# Minibinder substitutions at a glucokinase interface

The target is glucokinase.

Target sequence: MNGSEKEERYAVGIDLEGLLVRFALVSEKGNVLYSGKLSLGRNVPREVTLSVLHTAIHTTLKRAKELGKTVLGIGIGTPGIVYNGVVLGGADNINGWKNIFLHSIFSKAFNLPVFVDNDANVMGFGEVAYGAARGNSDVVFLLVGTGIGGAVVIDGKLFSGFRNRGAELGHITINYKGVDCNCGGRGCLEAYASTEALIRQYIQKTGRKDAGIDGHYIVQKYHERETAAVQCIHEHTRYLGHGVASMINIFAPEKVVIGGGISDAGSFYIDLIEQAAFEYAMPDCTPNTEVVAAGLGNQAGCLGAASLVFKG

Starting binder: GLTEKERKTVATALNYAIAQFKREHADQLDKKQFNKDLAEFAAFIFGFAVDLALFFREVEEAEQ

This is the structural model for those sequences.
């Protein structure tokens, strides 16, 4: 013993959401010692977005120094397509978020290793490292929110596809005669099964226009047995189940992890998705797959970003 | 040598970051420590903002 126990190692985890930057000081075991968030204005110039990221990293490193903790590096989850630490584009919710050399910018600014990946990949890997899929090597992650993000882990490693264009699970086609999608495709899972789509269908069916209608409002109405809410939740979970069935047939994962939106609504929600998925998946593919709720909540992005540093 | 556009970039990033710092530390009761922390933060963010402006200049020139 050198007069103390072995020093635990830490990382800075950063989660860039369009209007918010979350940050955390994370131990290698996944313990969060310090966390917070910084607001990001709508439609701010990209240099403002970069300065808020700098502030989040600076603040977290200052706290780590005050706590006497060794930081190995910085992990960053961001919207968009990320390749070799560069955001190439595909992040329309962040102004000017194209050709942003995050690795180069922040490794120079802080003189630490910097690891960058797409936000859904980061959250999915976080669930594998510390959450609902801990101990699993073959996992599909779906982030069901305003849109649908996806991540695929194969043999313990993120699958990114050629030039990191893969695993766009929200844009698989579930209805080839369906509605146009903002991505330029038609009949995408996202257009039918996002939480935004659920809310829109509920408003259309009920005629309600209250500003307080969100996914959890609809879940409350579902438990009250409101006919419209029951129909909308069942349709939403059936659409999502169609997508999950295809993913089961393709990947045969140990787990399909459902995060975001109303994934924390209770076991009934996951059960409805699983029932629909097993109805449409090839029967021989289902006995070894479990559909589960994500476990990390709002910290998934920061924990996943930090895990990039430890995976190294 | 920064251009007028580059100076606007620096000012925009710096002003936003300083305003945010003040909001996040509004409850600090030790005015001397607050002013010291603000000055240190401002120096770091100013240096970063200048480096960003120069980095974007290099990227734009390489794309010509």
């Amino acid at each position: 013993m050198n007069g103390s126990e072995k020093e635990e190692r830490y990382a800075v985890g950063i989660d860039l959401e369009g209007l918010l930057v979350r940050f955390a000081l994370v131990s290698e075991k996944g313990n969060v010692l310090y966390s917070g968030k910084l607001s990001l204005g709508r439609n701010v110039p990209r240099e403002v977005t970069l300065s808020v990221l700098h502030t989040a990293i600076h603040t977290t490193l200052k706290r780590a120094k005050e706590l006497g903790k060794t930081v190995l590096g910085i992990g960053i989850g961001t919207p968009g397509i990320v390749y070799n630490g560069v955001v190439l584009g595909g992040a329309d919710n962040i102004n000017g978020w194209k050709n942003i050399f995050l690795h180069s910018i922040f490794s120079k600014a802080f003189n630490l290793p910097v690891f960058v990946d797409n936000d859904a990949n980061v959250m999915g890997f976080g669930e594998v490292a510390y959450g609902a899929a801990r101990g699993n090597s073959d996992v599909v992650f779906l982030l069901v929110g305003t849109g649908i993000g996806g991540a695929v882990v194969i043999d313990g490693k993120l699958f990114s596809g050629f030039r990191n264009r893969g695993a766009e699970l929200g844009h698989i086609t579930i209805n080839y005669k369906g509605v146009d999608c903002n991505c330029g495709g038609r009949g995408c899972l996202e257009a039918y099964a996002s939480t935004e789509a659920l809310i829109r269908q509920y408003i259309q069916k009920t005629g309600r226009k209250d500003a307080g209608i969100d996914g959890h409002y609809i879940v409350q109405k579902y438990h009250e047995r409101e006919t419209a809410a029951v129909q909308c939740i069942h349709e939403h979970t059936r659409y999502l189940g169609h997508g999950v069935a295809s993913m089961i047939n393709i990947f045969a994962p140990e787990k399909v992890v459902i995060g975001g939106g109303i994934s924390d609504a209770g076991s009934f929600y996951i059960d409805l998705i699983e029932q629909a998925a097993f109805e449409y998946a090839m029967p021989d593919c289902t006995p070894n797959t479990e559909v589960v709720a994500a476990g990390l909540g709002n910290q998934a992005g920061c924990l996943g970003a930090a895990s990039l540093v430890f995976k190294g | 040598g920064l251009t007028e556009k580059e100076r606007k970039t620096v000012a925009t990033a710096l002003n936003y970051a300083i305003a945010q710092f003040k909001r996040e530390h509004a409850d600090q009761l030790d005015k001397k420590q607050f002013n010291k922390d603000l000055a240190e933060f401002a120096a770091f963010i100013f240096g970063f903002a200048v480096d960003l402006a120069l980095f974007f200049r290099e990227v734009e020139e390489a794309e010509q």

All structures and effects here come from comparing computed models of the complex, not from measurement.

## The end of helix 2 and the rim

Predicted binding affinity following H25N and V59Q turns out lower than for the starting binder, which remains the current lead. Binder H25, on helix 1, has no stable target contact, and V59, on helix 2, only grazes target F101. The candidate cannot be placed reliably on the target, and these sparse contacts do not explain why.

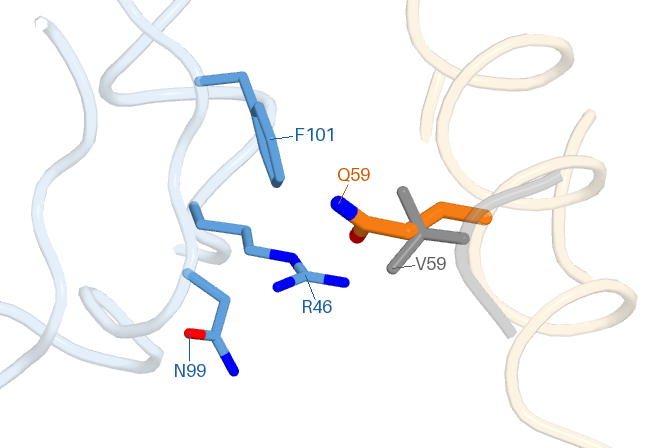
V59Q near target R46, N99 and F101, with the old side chain gray, the new one orange and target residues blue. Dashes in these pictures mark polar contacts in a single prediction; a bond that most other predictions lack is treated as absent in the text.

As modelled, F55Y is a loss for binding. Binder F55 rests against target F101 and I105, whereas the tyrosine candidate has no well-defined binding mode. The added hydroxyl may be costly to bury against these nonpolar side chains.

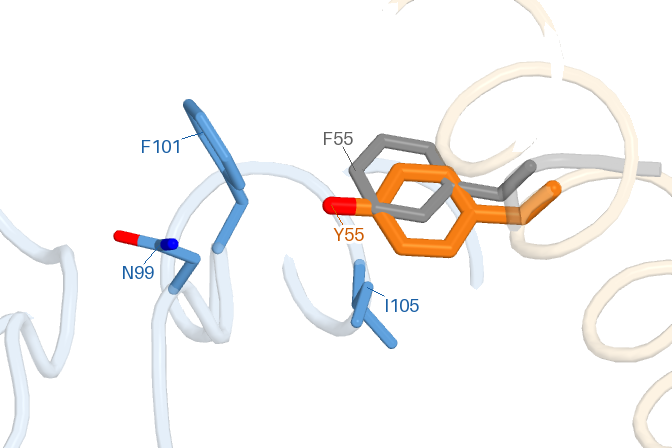
F55Y beside target N99, F101 and I105.

## The central face of both helices

Judged against the current lead, Y16E, D37Y and L52V confer greatly diminished predicted binding. In the lead, binder Y16 hydrogen-bonds to the backbone of target G41 and lies against target V48 and V52. Binder D37 forms a salt bridge with target K62, and binder L52 meets target E47, L50 and I105. The candidate has no dependable placement. Shrinking two packing residues and removing a charge pair could each contribute.

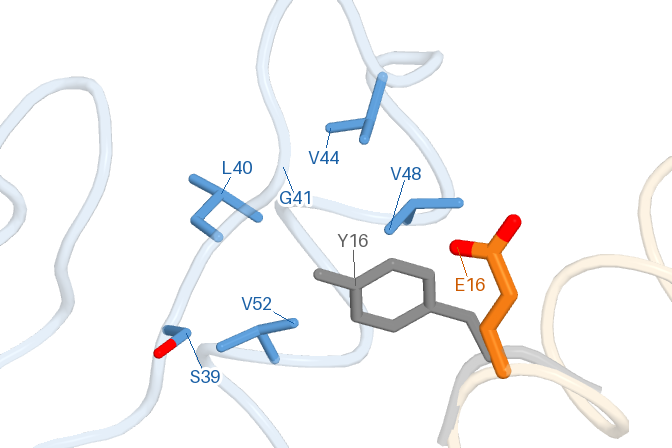
Y16E, laid onto the earlier design's pose, near target G41, V48 and V52.

Y16L, F48W and E63N are expected to make the binder bind far worse. Leucine cannot supply the hydrogen bond to target G41, and tryptophan may be too bulky for the pocket that binder F48 fills among target L50, S51, H54, I105, F106 and A109. Binder E63 only brushes target N99. The new complex is uncertain, and the three effects cannot be separated.

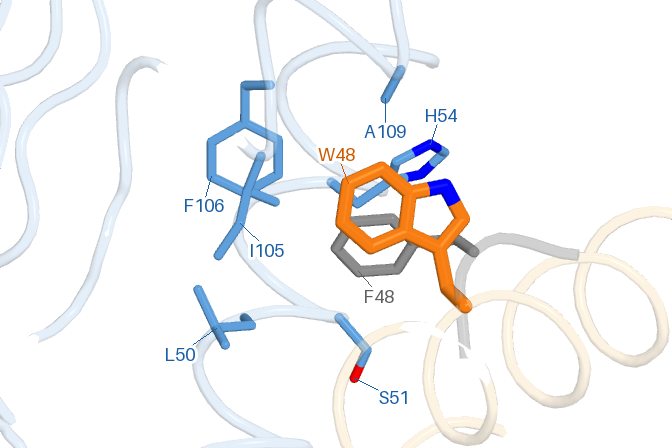
F48W among target L50, S51, H54, I105, F106 and A109.

Computed affinity following F48S alone turns out far lower. No convincing bound arrangement emerges. Serine is small and polar, so it presumably leaves empty the largely hydrophobic pocket that phenylalanine occupies between two target helices.

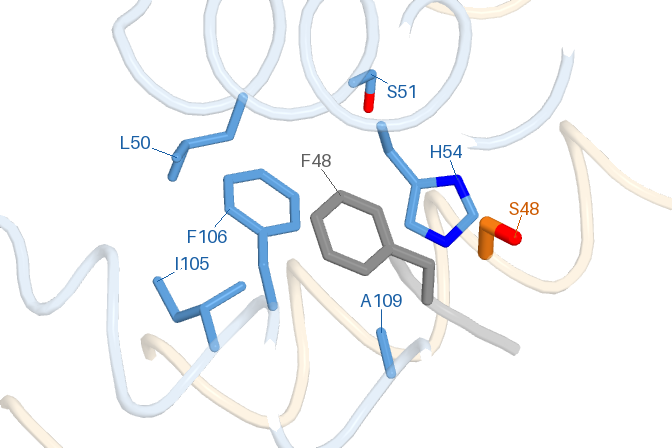
F48S among target L50, H54, I105, F106 and A109.

On the predictions, A13V with V59Q is a large gain for binding. Binder V13 sits against target E47 as alanine does, but offers more nonpolar surface. Binder Q59 packs against target F101, which valine hardly reaches, and its amide hydrogen-bonds to the backbone of target N99. Either or both may account for the gain, and both carry forward in the new lead. The result also casts suspicion on H25N in the first candidate.

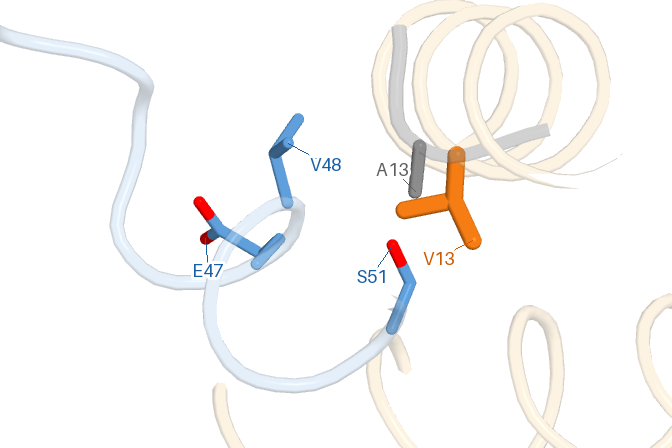
A13V beside target E47, V48 and S51.

## Along the target helix from E47 to K62

Against the current lead, F41H and L52Y confer much weaker modelled binding. Binder F41 contacts target T55 and H58, while histidine keeps only T55. Binder Y52 retains target L50 and I105 but loses E47. Elsewhere, binder F48 loses target A109, binder T12 gains target P45, and binder Y16 adds a hydrogen bond to the backbone of target S39. These scattered changes suggest that the binder shifts, perhaps to accommodate the larger tyrosine.

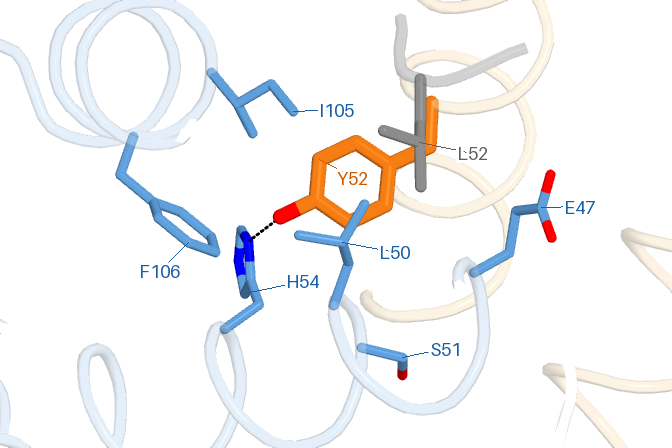
L52Y near target E47, L50 and I105.

With Y16F and F41Y, the binder is predicted to bind about as well as before, and the lead stands. Binder F16 keeps the packing against target V48 and V52 but gives up the hydrogen bond to G41. Binder Y41 gains a hydrogen bond to target T55 and leaves H58, while binder F48 loses target A109. The changes may offset each other, or each may matter little.

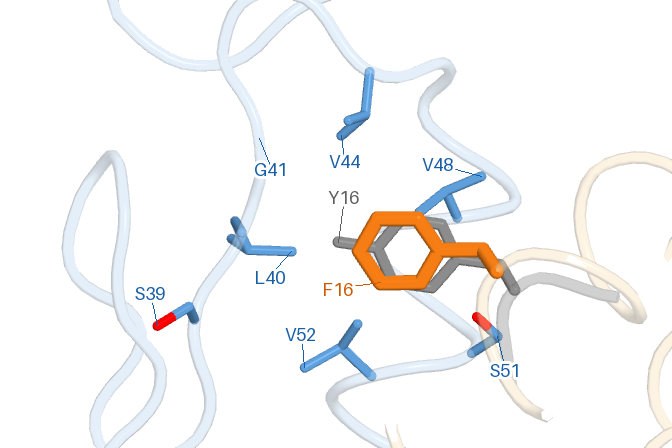
Y16F near target G41, V48 and V52.

Expected affinity following E24V, D37A and F41Y turns out lower. Binder E24 packs against target L38, which the shorter valine scarcely reaches, and D37A removes the salt bridge to target K62. Binder Y41 hydrogen-bonds to target T55 while keeping its packing on T55 and H58. The two lost acidic side chains therefore seem the likelier cause, though neither is tested alone.

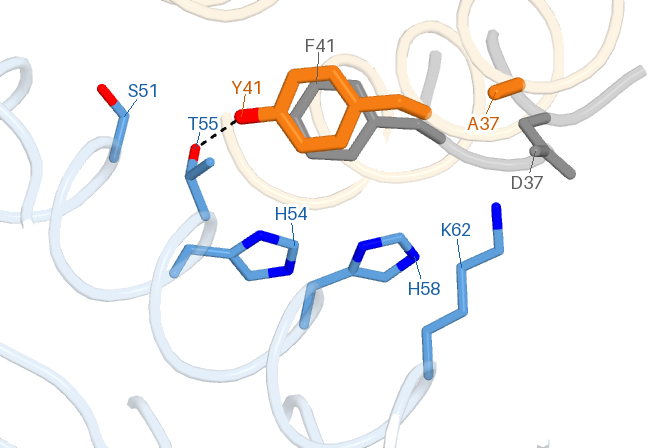
F41Y and D37A near target T55, H58 and K62.

In the models, the combination of F41H, F44D and F48N is a loss for binding. Binder H41 contacts only target T55, and binder D44 keeps little of the phenylalanine's contact with target H58. Binder N48 hydrogen-bonds to and rests on target H54 but abandons the rest of the pocket. That polar bond probably cannot repay the loss of a buried ring.

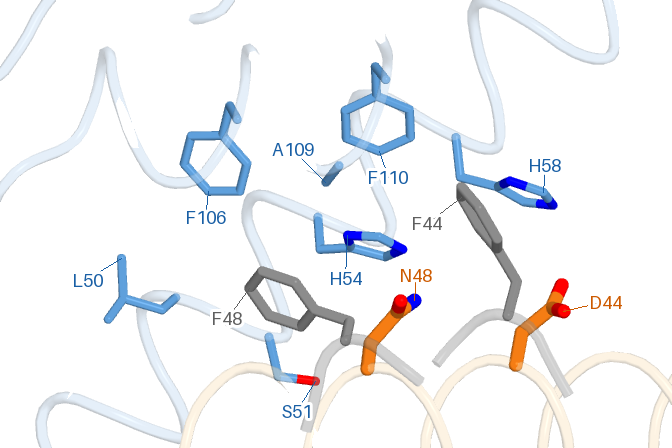
F48N and F44D near target L50, H54, H58 and F106.

Judged against the current lead, F41H alone confers improved predicted binding, and it carries forward. Histidine stays against target T55 and gives up H58, so the contacts do not explain the gain. A smaller, more polar ring may simply suit this edge of the site. The losses in the earlier candidates containing F41H thus appear to come from the accompanying substitutions, in one case L52Y.

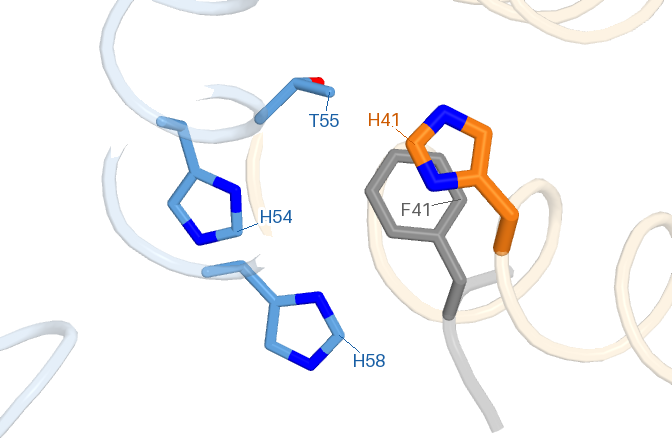
F41H beside target H54, T55 and H58.

T9L is expected to make the binder bind no differently, and it is not kept. Both threonine and leucine lean on target E47. Binder Y16 gains target V44, while binder V13 loses target V48 and binder F56 loses target E47 and I100. A more hydrophobic side chain seems to offer little at this spot beside a charged residue.

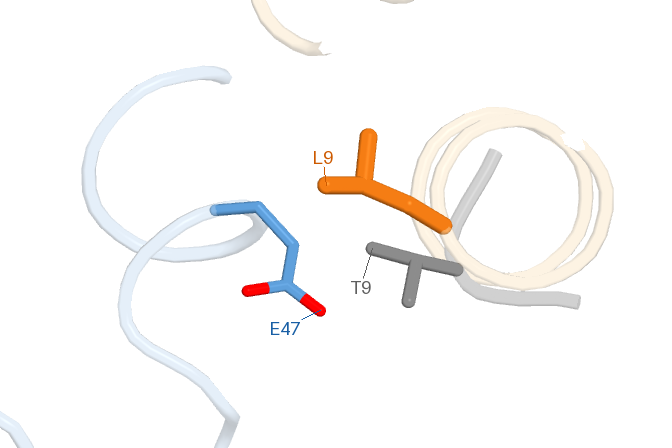
T9L beside target E47.

Modelled affinity following Q20S and F48T turns out far lower. Binder Q20 lies along target L38 and hydrogen-bonds to the backbone of S39, a reach that serine probably lacks. The candidate's position on the target is unresolved. Losing the pocket-filling ring of binder F48 could be enough, as F48S suggests, but Q20S may add to the cost.

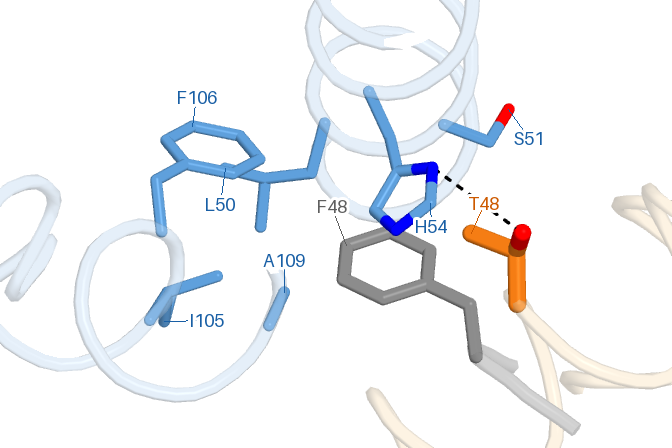
F48T among target L50, H54, I105, F106 and A109.

As computed, I45D is a large loss for binding. In the current lead, binder I45 only skims target S51, H54 and T55. Aspartate skims the latter two, and binder Y16 gains target V44. Such small contact changes do not account for the result. Plausibly the carboxylate is partly shielded from water without a good partner, and aspartate also tends to destabilize helices.

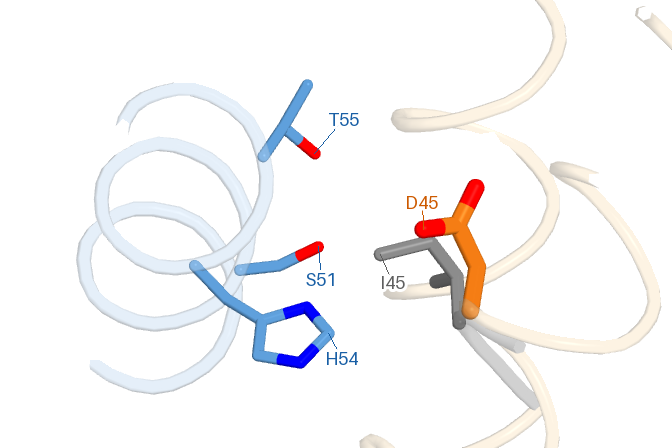
I45D near target S51, H54 and T55.

## The flanks of the binding face

Compared with the current lead, F44T, F46H and G47A confer improved predicted binding, and all three carry forward. Binder F44 packs against target H54 and H58, which threonine only brushes. Binder positions 46 and 47 make no lasting target contact before or after. New contacts therefore do not explain the gain. Alanine in place of glycine may steady helix 2, but no candidate isolates that effect.

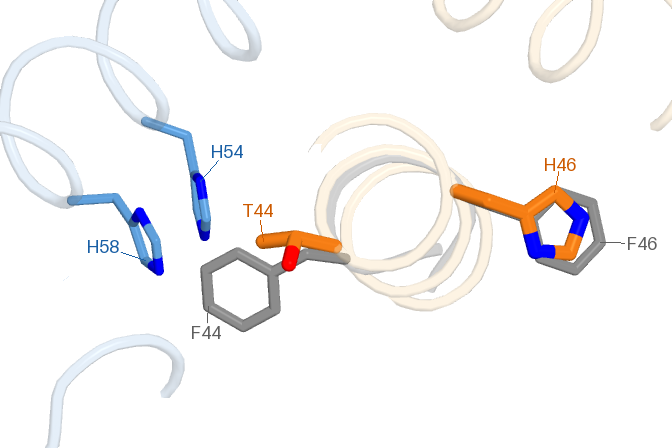
F44T and F46H, shown with target H54 and H58.

T9Q, T12E and L29K leave predicted binding about the same, so the lead is unchanged. Binder Q9 rests on target E47 just as threonine does. Binder T12 lightly touches target P45 and V48, whereas glutamate packs against P45. Binder position 29, in the loop, has no consistent target contact with either side chain. These positions appear tolerant, unless opposing effects cancel.

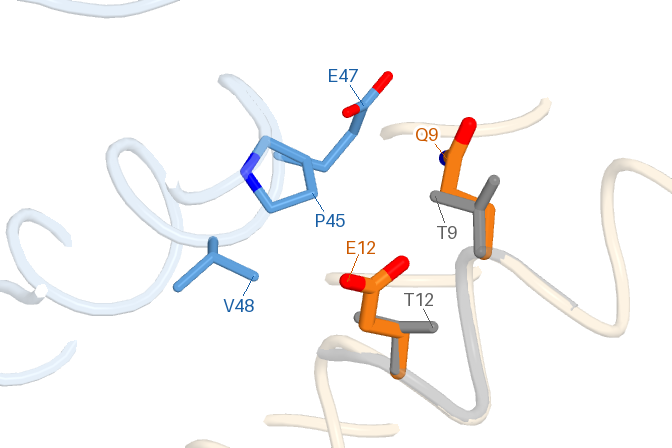
T12E and T9Q near target P45, E47 and V48.

## The whole interface

The best design carries A13V, F41H, F44T, F46H, G47A and V59Q. Its interface is modelled with confidence, and it is predicted to bind far better than the starting binder.

Final binder: GLTEKERKTVATVLNYAIAQFKREHADQLDKKQFNKDLAEHAATIHAFAVDLALFFREQEEAEQ

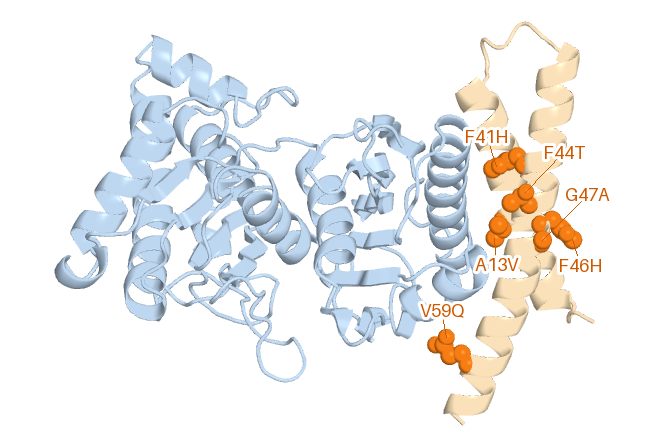
The final complex, with the target pale blue, the binder pale orange and side chains that differ from the start as orange spheres.

The predictions favor a hydrophobic stripe along binder helix 2. Its best-supported anchor is F48, in the pocket formed by target L50, S51, H54, I105, F106 and A109. Binder L52, F55 and F56 extend the stripe across target L50, I100, F101 and I105. Polar residues suit its ends, with binder H41 against target T55 and binder Q59 reaching the backbone of target N99.

On helix 1, the favored design sets a compact valine at position 13 against target E47 and V48, though its benefit is seen only together with Q59. An aromatic ring at position 16 covers target V48 and V52, and its hydroxyl may be dispensable. The long polar side chains of binder Q20 and E24 lie against target L38. Binder positions 9, 12 and 29 appear to allow variety, and position 44 need not be aromatic.

The predictions argue most directly against a small polar residue at binder position 48, aspartate at 45 and tyrosine at 55. Tyrosine at 52 also looks unfavorable. Tryptophan at 48, valine at 52, non-aromatic residues at 16, shorter side chains at 20 or 24, and replacement of H25 or D37 call for caution, although the evidence comes only from combined substitutions.